# Designing an antibody Fv against a Hyphomicrobiales thioesterase domain-containing protein

The most distinctive residue at this site is a loop phenylalanine, which both antibody chains press against. It belongs to the target, a thioesterase domain-containing protein from Hyphomicrobiales. All structures and binding changes here are computed predictions, not measurements.

Target: MGLLAGAALVLPSLPAEAKTQQAAMPPNATSPHQADVYLLRGFADIFSTGIDEIGAELQAAGVNAHVQGHAAWRLVLNRIVADQQKNGHLPVVLIGHSLGANAAIYIAEELERRGIAVDYMATFAATGPDPLPGNVRRVVNFYFKQHGWGLPLVPGPRFHGHLENRDFSNAKDVGHFNIEKQRPLQAEVVRDVLAVVNAD

Starting Fv: VH: EVQLVQSGAEVKKPGESLKISCKGSGYSFTDYLIGWVRQMPGKGLEWMGIITPELGLARYSPSFQGQVTISADKSITTAYLQWSSLKASDTAMYYCARLRITNKSASYPLWGQGTLVTVSS VL: DIVMTQTPLSSPVTLGQPASISCRSSQSLDLRVSDNDVSWLQQRPGQPPRLLIYEGDKLESGVPDRFSGSGAGTDFTLKISRVEAEDVGVYYCMQTLQIPYTFGGGTKVEIK

This is the structural model for those sequences.
Amino acid sequence: MGLLAGAALVLPSLPAEAKTQQAAMPPNATSPHQADVYLLRGFADIFSTGIDEIGAELQAAGVNAHVQGHAAWRLVLNRIVADQQKNGHLPVVLIGHSLGANAAIYIAEELERRGIAVDYMATFAATGPDPLPGNVRRVVNFYFKQHGWGLPLVPGPRFHGHLENRDFSNAKDVGHFNIEKQRPLQAEVVRDVLAVVNAD
Amino acid sequence: EVQLVQSGAEVKKPGESLKISCKGSGYSFTDYLIGWVRQMPGKGLEWMGIITPELGLARYSPSFQGQVTISADKSITTAYLQWSSLKASDTAMYYCARLRITNKSASYPLWGQGTLVTVSS
Amino acid sequence: DIVMTQTPLSSPVTLGQPASISCRSSQSLDLRVSDNDVSWLQQRPGQPPRLLIYEGDKLESGVPDRFSGSGAGTDFTLKISRVEAEDVGVYYCMQTLQIPYTFGGGTKVEIK
Repeated sequence: MGLLAGAALVLPSLPAEAKTQQAAMPPNATSPHQADVYLLRGFADIFSTGIDEIGAELQAAGVNAHVQGHAAWRLVLNRIVADQQKNGHLPVVLIGHSLGANAAIYIAEELERRGIAVDYMATFAATGPDPLPGNVRRVVNFYFKQHGWGLPLVPGPRFHGHLENRDFSNAKDVGHFNIEKQRPLQAEVVRDVLAVVNAD
Repeated sequence: EVQLVQSGAEVKKPGESLKISCKGSGYSFTDYLIGWVRQMPGKGLEWMGIITPELGLARYSPSFQGQVTISADKSITTAYLQWSSLKASDTAMYYCARLRITNKSASYPLWGQGTLVTVSS
Repeated sequence: DIVMTQTPLSSPVTLGQPASISCRSSQSLDLRVSDNDVSWLQQRPGQPPRLLIYEGDKLESGVPDRFSGSGAGTDFTLKISRVEAEDVGVYYCMQTLQIPYTFGGGTKVEIK
């Protein structure tokens, strides 16, 4: 229990101990510890570079993470469904920024219809999120209210998971286009994903 | 009070450079994207590209890639459209527009007044 | 690139009568079942474009409710229930599903 040594530093990403174990495996390859991890950019793909950074950090840690544009959310849905059918009970992780955050919830809604849980969701500045469906087990939402460019998530009638809305409305120099680029938030999300995908 | 104000009309010769401006006011400039649209005389609208002023990152329509440069200076809340060497075929009206992202889509609710660029030999 | 094909090119209409403008995309614009990435713009003579309709059927604030949008997938329609003199201009559909964003060719509405 060396956690108490008074070190308040944000730790770097976890060591990528799984890299040597999973080297050279293609996406969607079967493994008992593989996960369905998808990250969704906002519109135009140019302003969600923090999503690419999170994806790259997860990949460096040995997670088979996939980054897509928000408009491809049906493709992402179909890939998750196919992978779950082929490989069984894999963790499902969805991360999104802006319109990509909205699309992550669209995917979760359709996965609910198919009896597939979403183990972890992280959303940054969702512009118009639907109410959370019942299959989302844990979600953290980073938002701010100015100009309607990021909204709190609202539980749907079947939602019974854990929702944490983190309001950045009073944070200096945080806005719609940079909230997913905040290094401490990225580090938190990476840590949480690693905990989910490495759970046995 | 929220507005985009563009620089004035330009009369140029082929081969000259040009940089036109679009100043945003009454809102947080870096919270929104700016697009550029061309309208050739008597013709329809053509989307040229878009910029994220916070990041200085631009994307172009393939028809305009390498033909123009889109940039922004967030310290003076201004976006720019620039040519290194004008052609007569660049004669057109140029609009800037501010993007809005709704819960389901993106749209352009706010437009500049336009900048007429005339390029003639 | 998504091609937006707009018809008619010209729509002369009697004052007070309806007008209907069609737009067809080369691929589906449905982001989600009930929502489409289509906007309708009005350009009055000598003026910049003005947003009328977003998300296929949502009326922009300050736009009269005689304007309406409908359609899904690849086929979209703008209707003016009773054309007024101020409605003279060129109307464009626009898709914002993916870059490059693209416009229809425009429809000129005139009073005959």

H: and L: mark the binder's heavy and light chains, and unprefixed residues, like that phenylalanine, F43, are the target's. Numbering is sequential along each chain.

## The heavy-chain loops

The first variant carries H:Y32F in CDR-H1, where the tyrosine rests against W149. My guess from the prediction is that H:Y32F leaves binding unchanged. Phenylalanine keeps the contact, so the hydroxyl seems dispensable. The starting design remains the current lead.

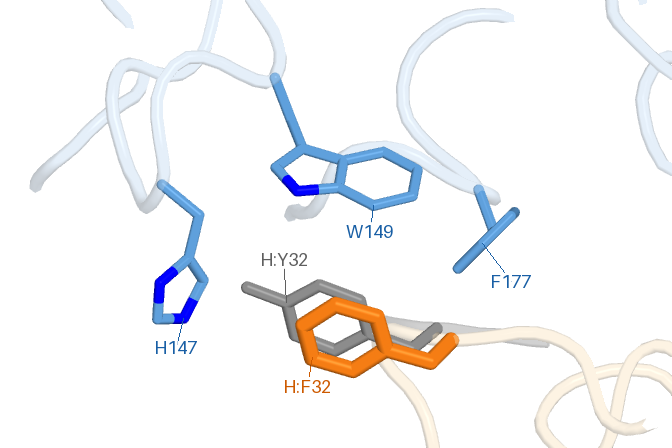
H:Y32F near H147, W149 and F177, with the old side chain gray, the new one orange and target residues blue. Here and below, any dashes link polar atoms that lie close in one sampled model; the description keeps to bonds found in a majority of the models.

In CDR-H3, H:K104H replaces a lysine that only grazes L99. Note on this mutation: it improves predicted affinity and becomes the current lead. The histidine sits against G128, H:N103 gains a backbone hydrogen bond to T127, and H:I101 loses contact with L99. The loop may be settling more snugly along the target backbone.

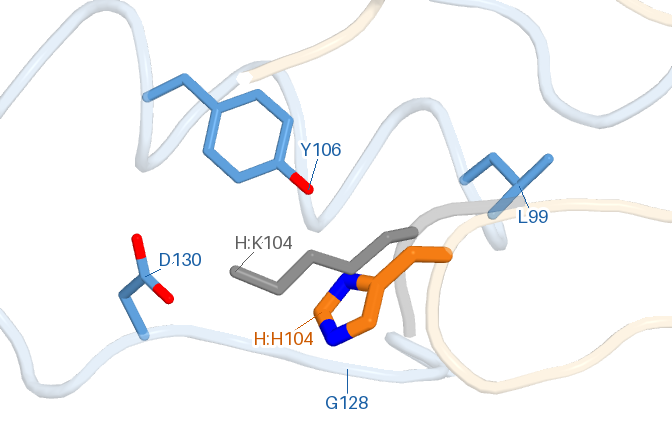
H:K104H with L99, Y106, G128 and D130.

H:R59H changes a CDR-H2 arginine that leans on I46. For the binder carrying it, modelled association is on par with the current lead, so arginine stays. Histidine still covers I46, which may be enough here. A new hydrogen bond from H:D31 to Q146 and renewed contact between H:I101 and L99 bring no evident gain.

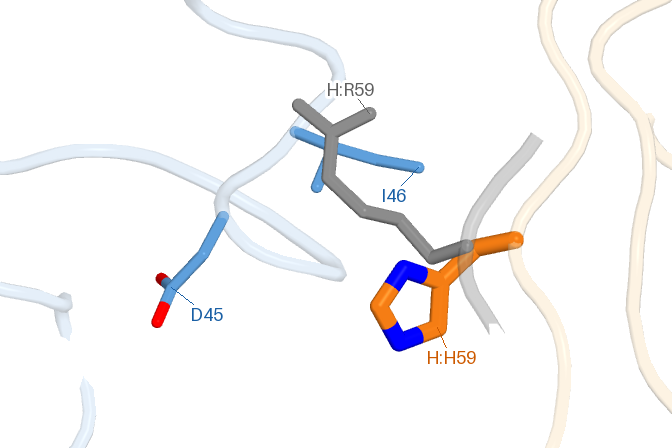
H:R59H beside D45 and I46.

## CDR-L1 and its heavy-chain partners

The next variant combines H:I50M, H:H104N and L:D30Y. The isoleucine brushes F43 and I46, the histidine meets G128, and the aspartate holds R74 through a salt bridge and a backbone hydrogen bond. What happens to predicted binding is that it goes down. The binder cannot be placed reliably, so contacts offer no explanation and no single mutation takes the blame.

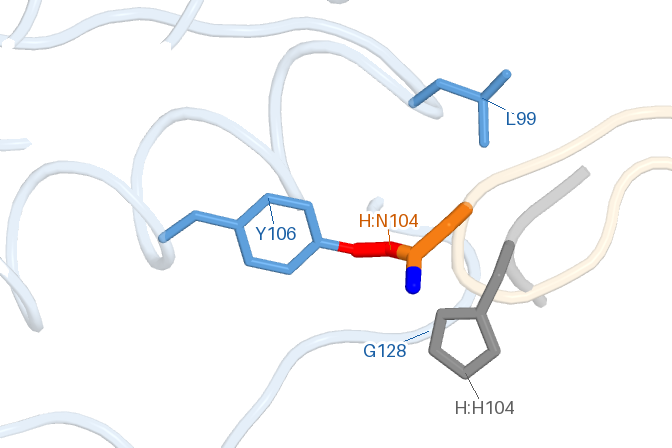
H:H104N with L99, Y106 and G128.

H:T52I, L:D30Q and L:R32S also arrive together. The threonine touches F177, the aspartate pairs with R74, and the arginine lies against Y106 while forming salt bridges to E109 and D130. Going by the prediction, my guess is that this set weakens binding. H:I52 reaches both F47 and F177, and L:Q30 keeps the backbone bond, but L:S32 merely skims W73 and R74. The lost salt bridges plausibly outweigh the extra packing, though the effects cannot be separated.

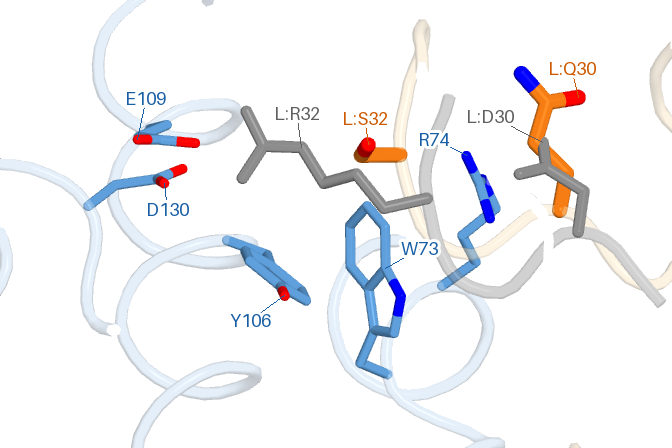
L:R32S and L:D30Q with W73, R74, Y106, E109 and D130.

L:R32F changes only that arginine, the partner of Y106, E109 and D130. Note on L:R32F: it weakens predicted affinity. The ring finds W73, N102, A103 and Y106 but cannot pair with the acids. I infer that positive charge is worth more here than added nonpolar contact.

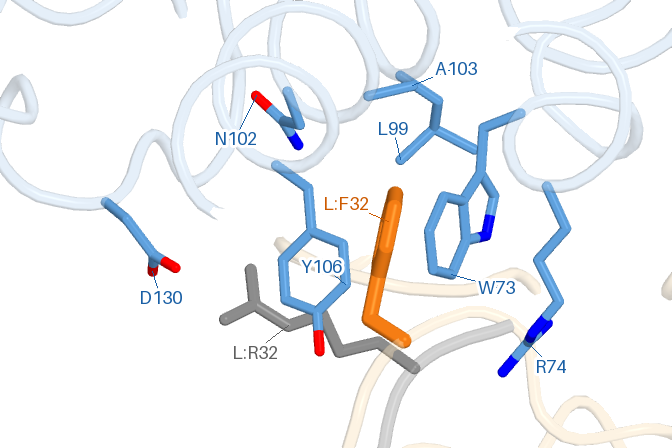
L:R32F among W73, N102, A103, Y106 and D130.

L:S28G removes a CDR-L1 side chain that has no lasting contact with the target. With this mutation, computed association is level with the current lead. Glycine makes no stable contact either, which probably explains the indifference. The lead still carries only H:K104H.

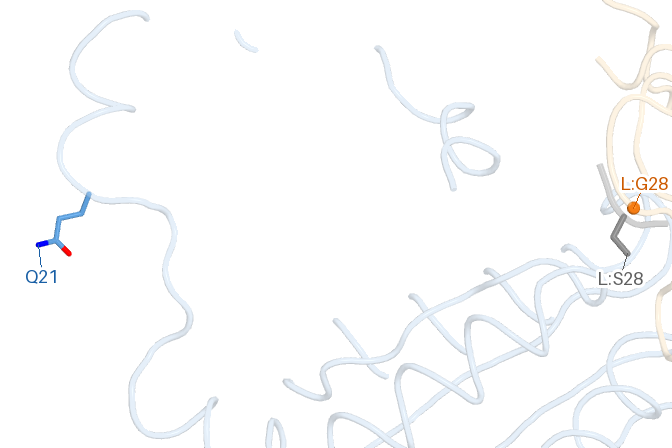
L:S28G with the target's Q21.

## Around F43, I46 and F47

H:T30K, H:L55M and H:I101D span the heavy-chain CDRs. H:T30 sits at the fringe of F177, H:L55 rests on F47, and H:I101 nestles among F43, F47 and W149. What happens to predicted binding is that it drops sharply. No trustworthy bound arrangement emerges. Burying a carboxylate among aromatic rings is costly, so I suspect H:I101D, but it is never tested alone.

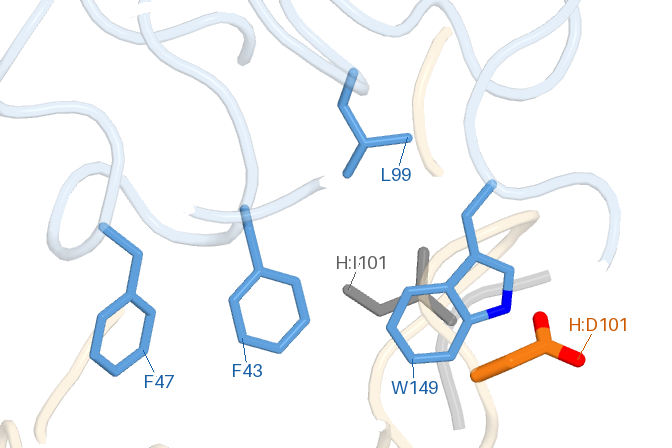
H:I101D with F43, F47, L99 and W149.

H:R59W puts an indole in place of the arginine beside I46. My reading of the prediction is that it weakens binding. Tryptophan still touches I46, but H:L55 loses F47 and L:D30 loses its salt bridge to R74. Since histidine is tolerated here, the larger ring may be shifting the whole binder.

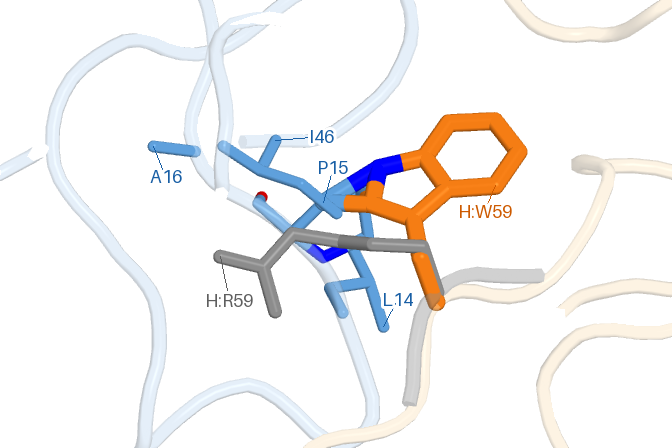
H:R59W with L14, P15, A16 and I46, the old binder laid onto the new pose.

Next come H:Y32W, H:L55F and L:I99Q, whose original residues contact W149, F47 and A44 respectively. Note on this trio: it lowers expected affinity, and the current lead stands. H:W32 and L:Q99 keep their partners, whereas H:F55 moves to F177 and N178. H:T52 picks up F47, and H:I101 trades W149 for L99. Bulkier rings may disturb the fit, although the glutamine could contribute too.

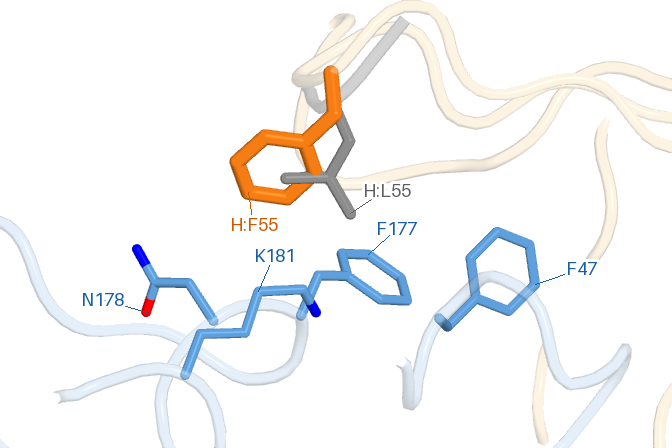
H:L55F with F47, F177, N178 and K181.

## The Y106 and T127 side, and the rim

Another variant joins H:I51L, H:S105V and L:R32K. The heavy-chain residues lightly touch I46 and L99 respectively, while the arginine engages Y106, E109 and D130. For this binder, predicted association matches the current lead, and the mutations are not kept. Neither new heavy-chain residue holds a contact, but lysine preserves the packing and salt bridges, supporting the idea that charge is what counts there.

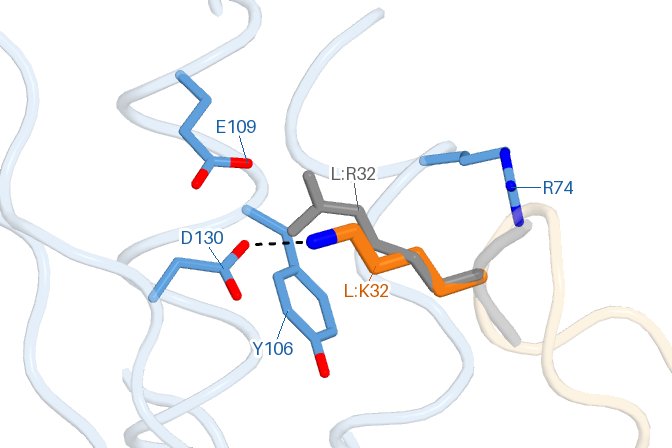
L:R32K with R74, Y106, E109 and D130.

H:T30N alters the CDR-H1 threonine that just reaches F177. What happens to modelled binding is that it stays put, as does the current lead. Asparagine makes the same glancing contact, probably too slight to matter.

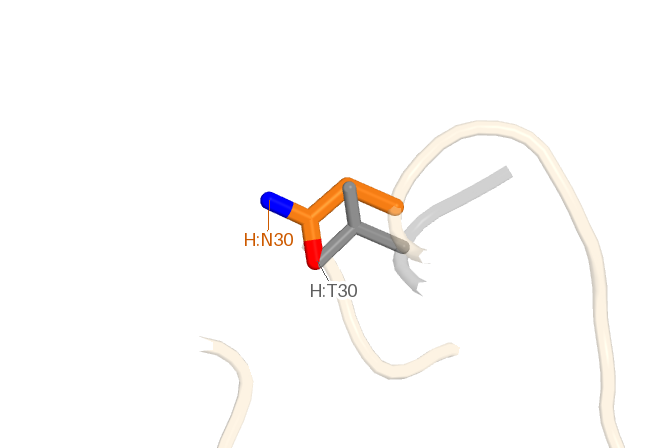
H:T30N, with no target residue close enough to draw.

H:N103H replaces a CDR-H3 asparagine that lies against T127 and G128 and makes backbone hydrogen bonds to N102 and T127. My guess, as computed, is that binding is unchanged, so asparagine remains. Histidine retains those contacts and adds a hydrogen bond to the backbone of T127. Main-chain pairing may matter more here than the side chain.

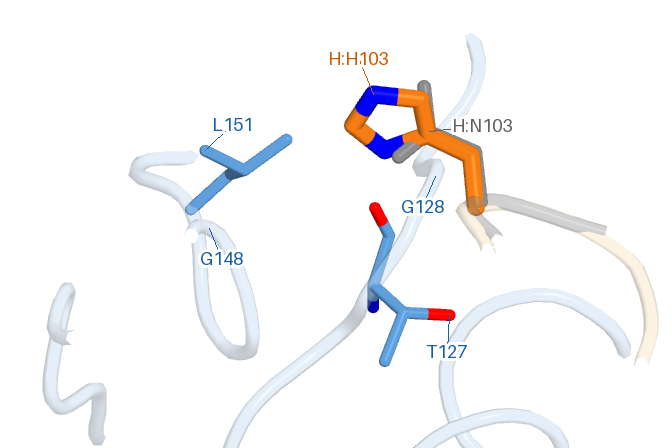
H:N103H with T127, G128, G148 and L151.

H:H104N now appears with L:V33P and L:Y101L. The histidine touches G128, the CDR-L1 valine has no consistent target contact, and the CDR-L3 tyrosine rests on F43. For the binder carrying these mutations, predicted association is strongly favored over the current lead, which it replaces.

H:N104 only brushes L99 and Y106, L:P33 grazes R74, and L:L101 stays on F43. Elsewhere, H:R59 gains a hydrogen bond to the backbone of I46, L:I99 reaches I46, and L:L31 meets Y106, while L:D30 gives up its salt bridge. Proline may stiffen CDR-L1, and the smaller leucine may let the binder sit closer, but no mutation can be credited alone. H:H104N also occurs in an unfavorable variant, so its companions evidently matter, and packing from this position onto G128 appears optional.

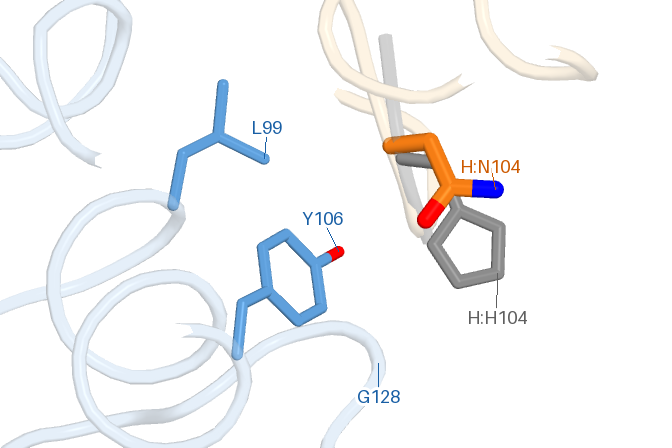
H:H104N alongside L99, Y106 and G128.

## What this target wants from a binder

The best design overall carries H:K104N, L:V33P and L:Y101L relative to the start. It is predicted to bind far better, with a confidently modelled interface.

Final Fv: VH: EVQLVQSGAEVKKPGESLKISCKGSGYSFTDYLIGWVRQMPGKGLEWMGIITPELGLARYSPSFQGQVTISADKSITTAYLQWSSLKASDTAMYYCARLRITNNSASYPLWGQGTLVTVSS VL: DIVMTQTPLSSPVTLGQPASISCRSSQSLDLRPSDNDVSWLQQRPGQPPRLLIYEGDKLESGVPDRFSGSGAGTDFTLKISRVEAEDVGVYYCMQTLQIPLTFGGGTKVEIK

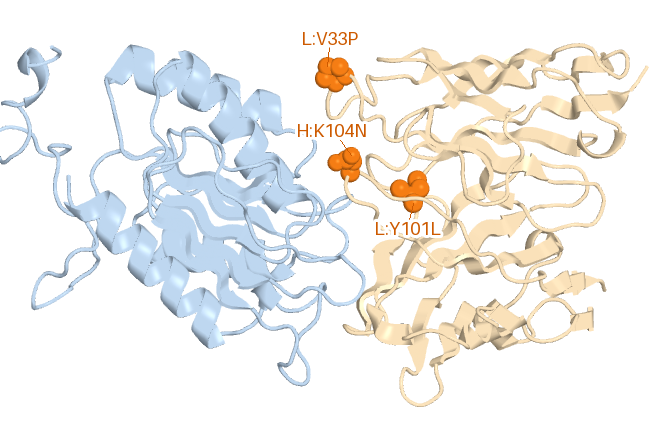
The whole final complex, target pale blue and binder pale orange, with side chains that differ from the start as orange spheres.

The predictions favor a largely aliphatic surface against the target's hydrophobic loops. H:L99, H:A106 and L:L101 surround F43, H:I50 and L:I99 cover I46, and H:L33, H:L55 and H:I101 meet F47. Beside I46, H:R59 tolerates histidine, and against W149, H:Y32 tolerates phenylalanine.

They also favor a positive side chain at L:R32, arginine or lysine, facing E109 and D130. Backbone hydrogen bonds complete the interface, from H:N103 to N102 and T127, and from L:L31 to W73 and R74. The salt bridge to R74 looks expendable.

The predictions argue against removing the charge at L:R32 or placing tryptophan at H:R59. More tentatively, because the mutations come in groups, they disfavor an acid at H:I101 and larger rings at H:Y32 and H:L55.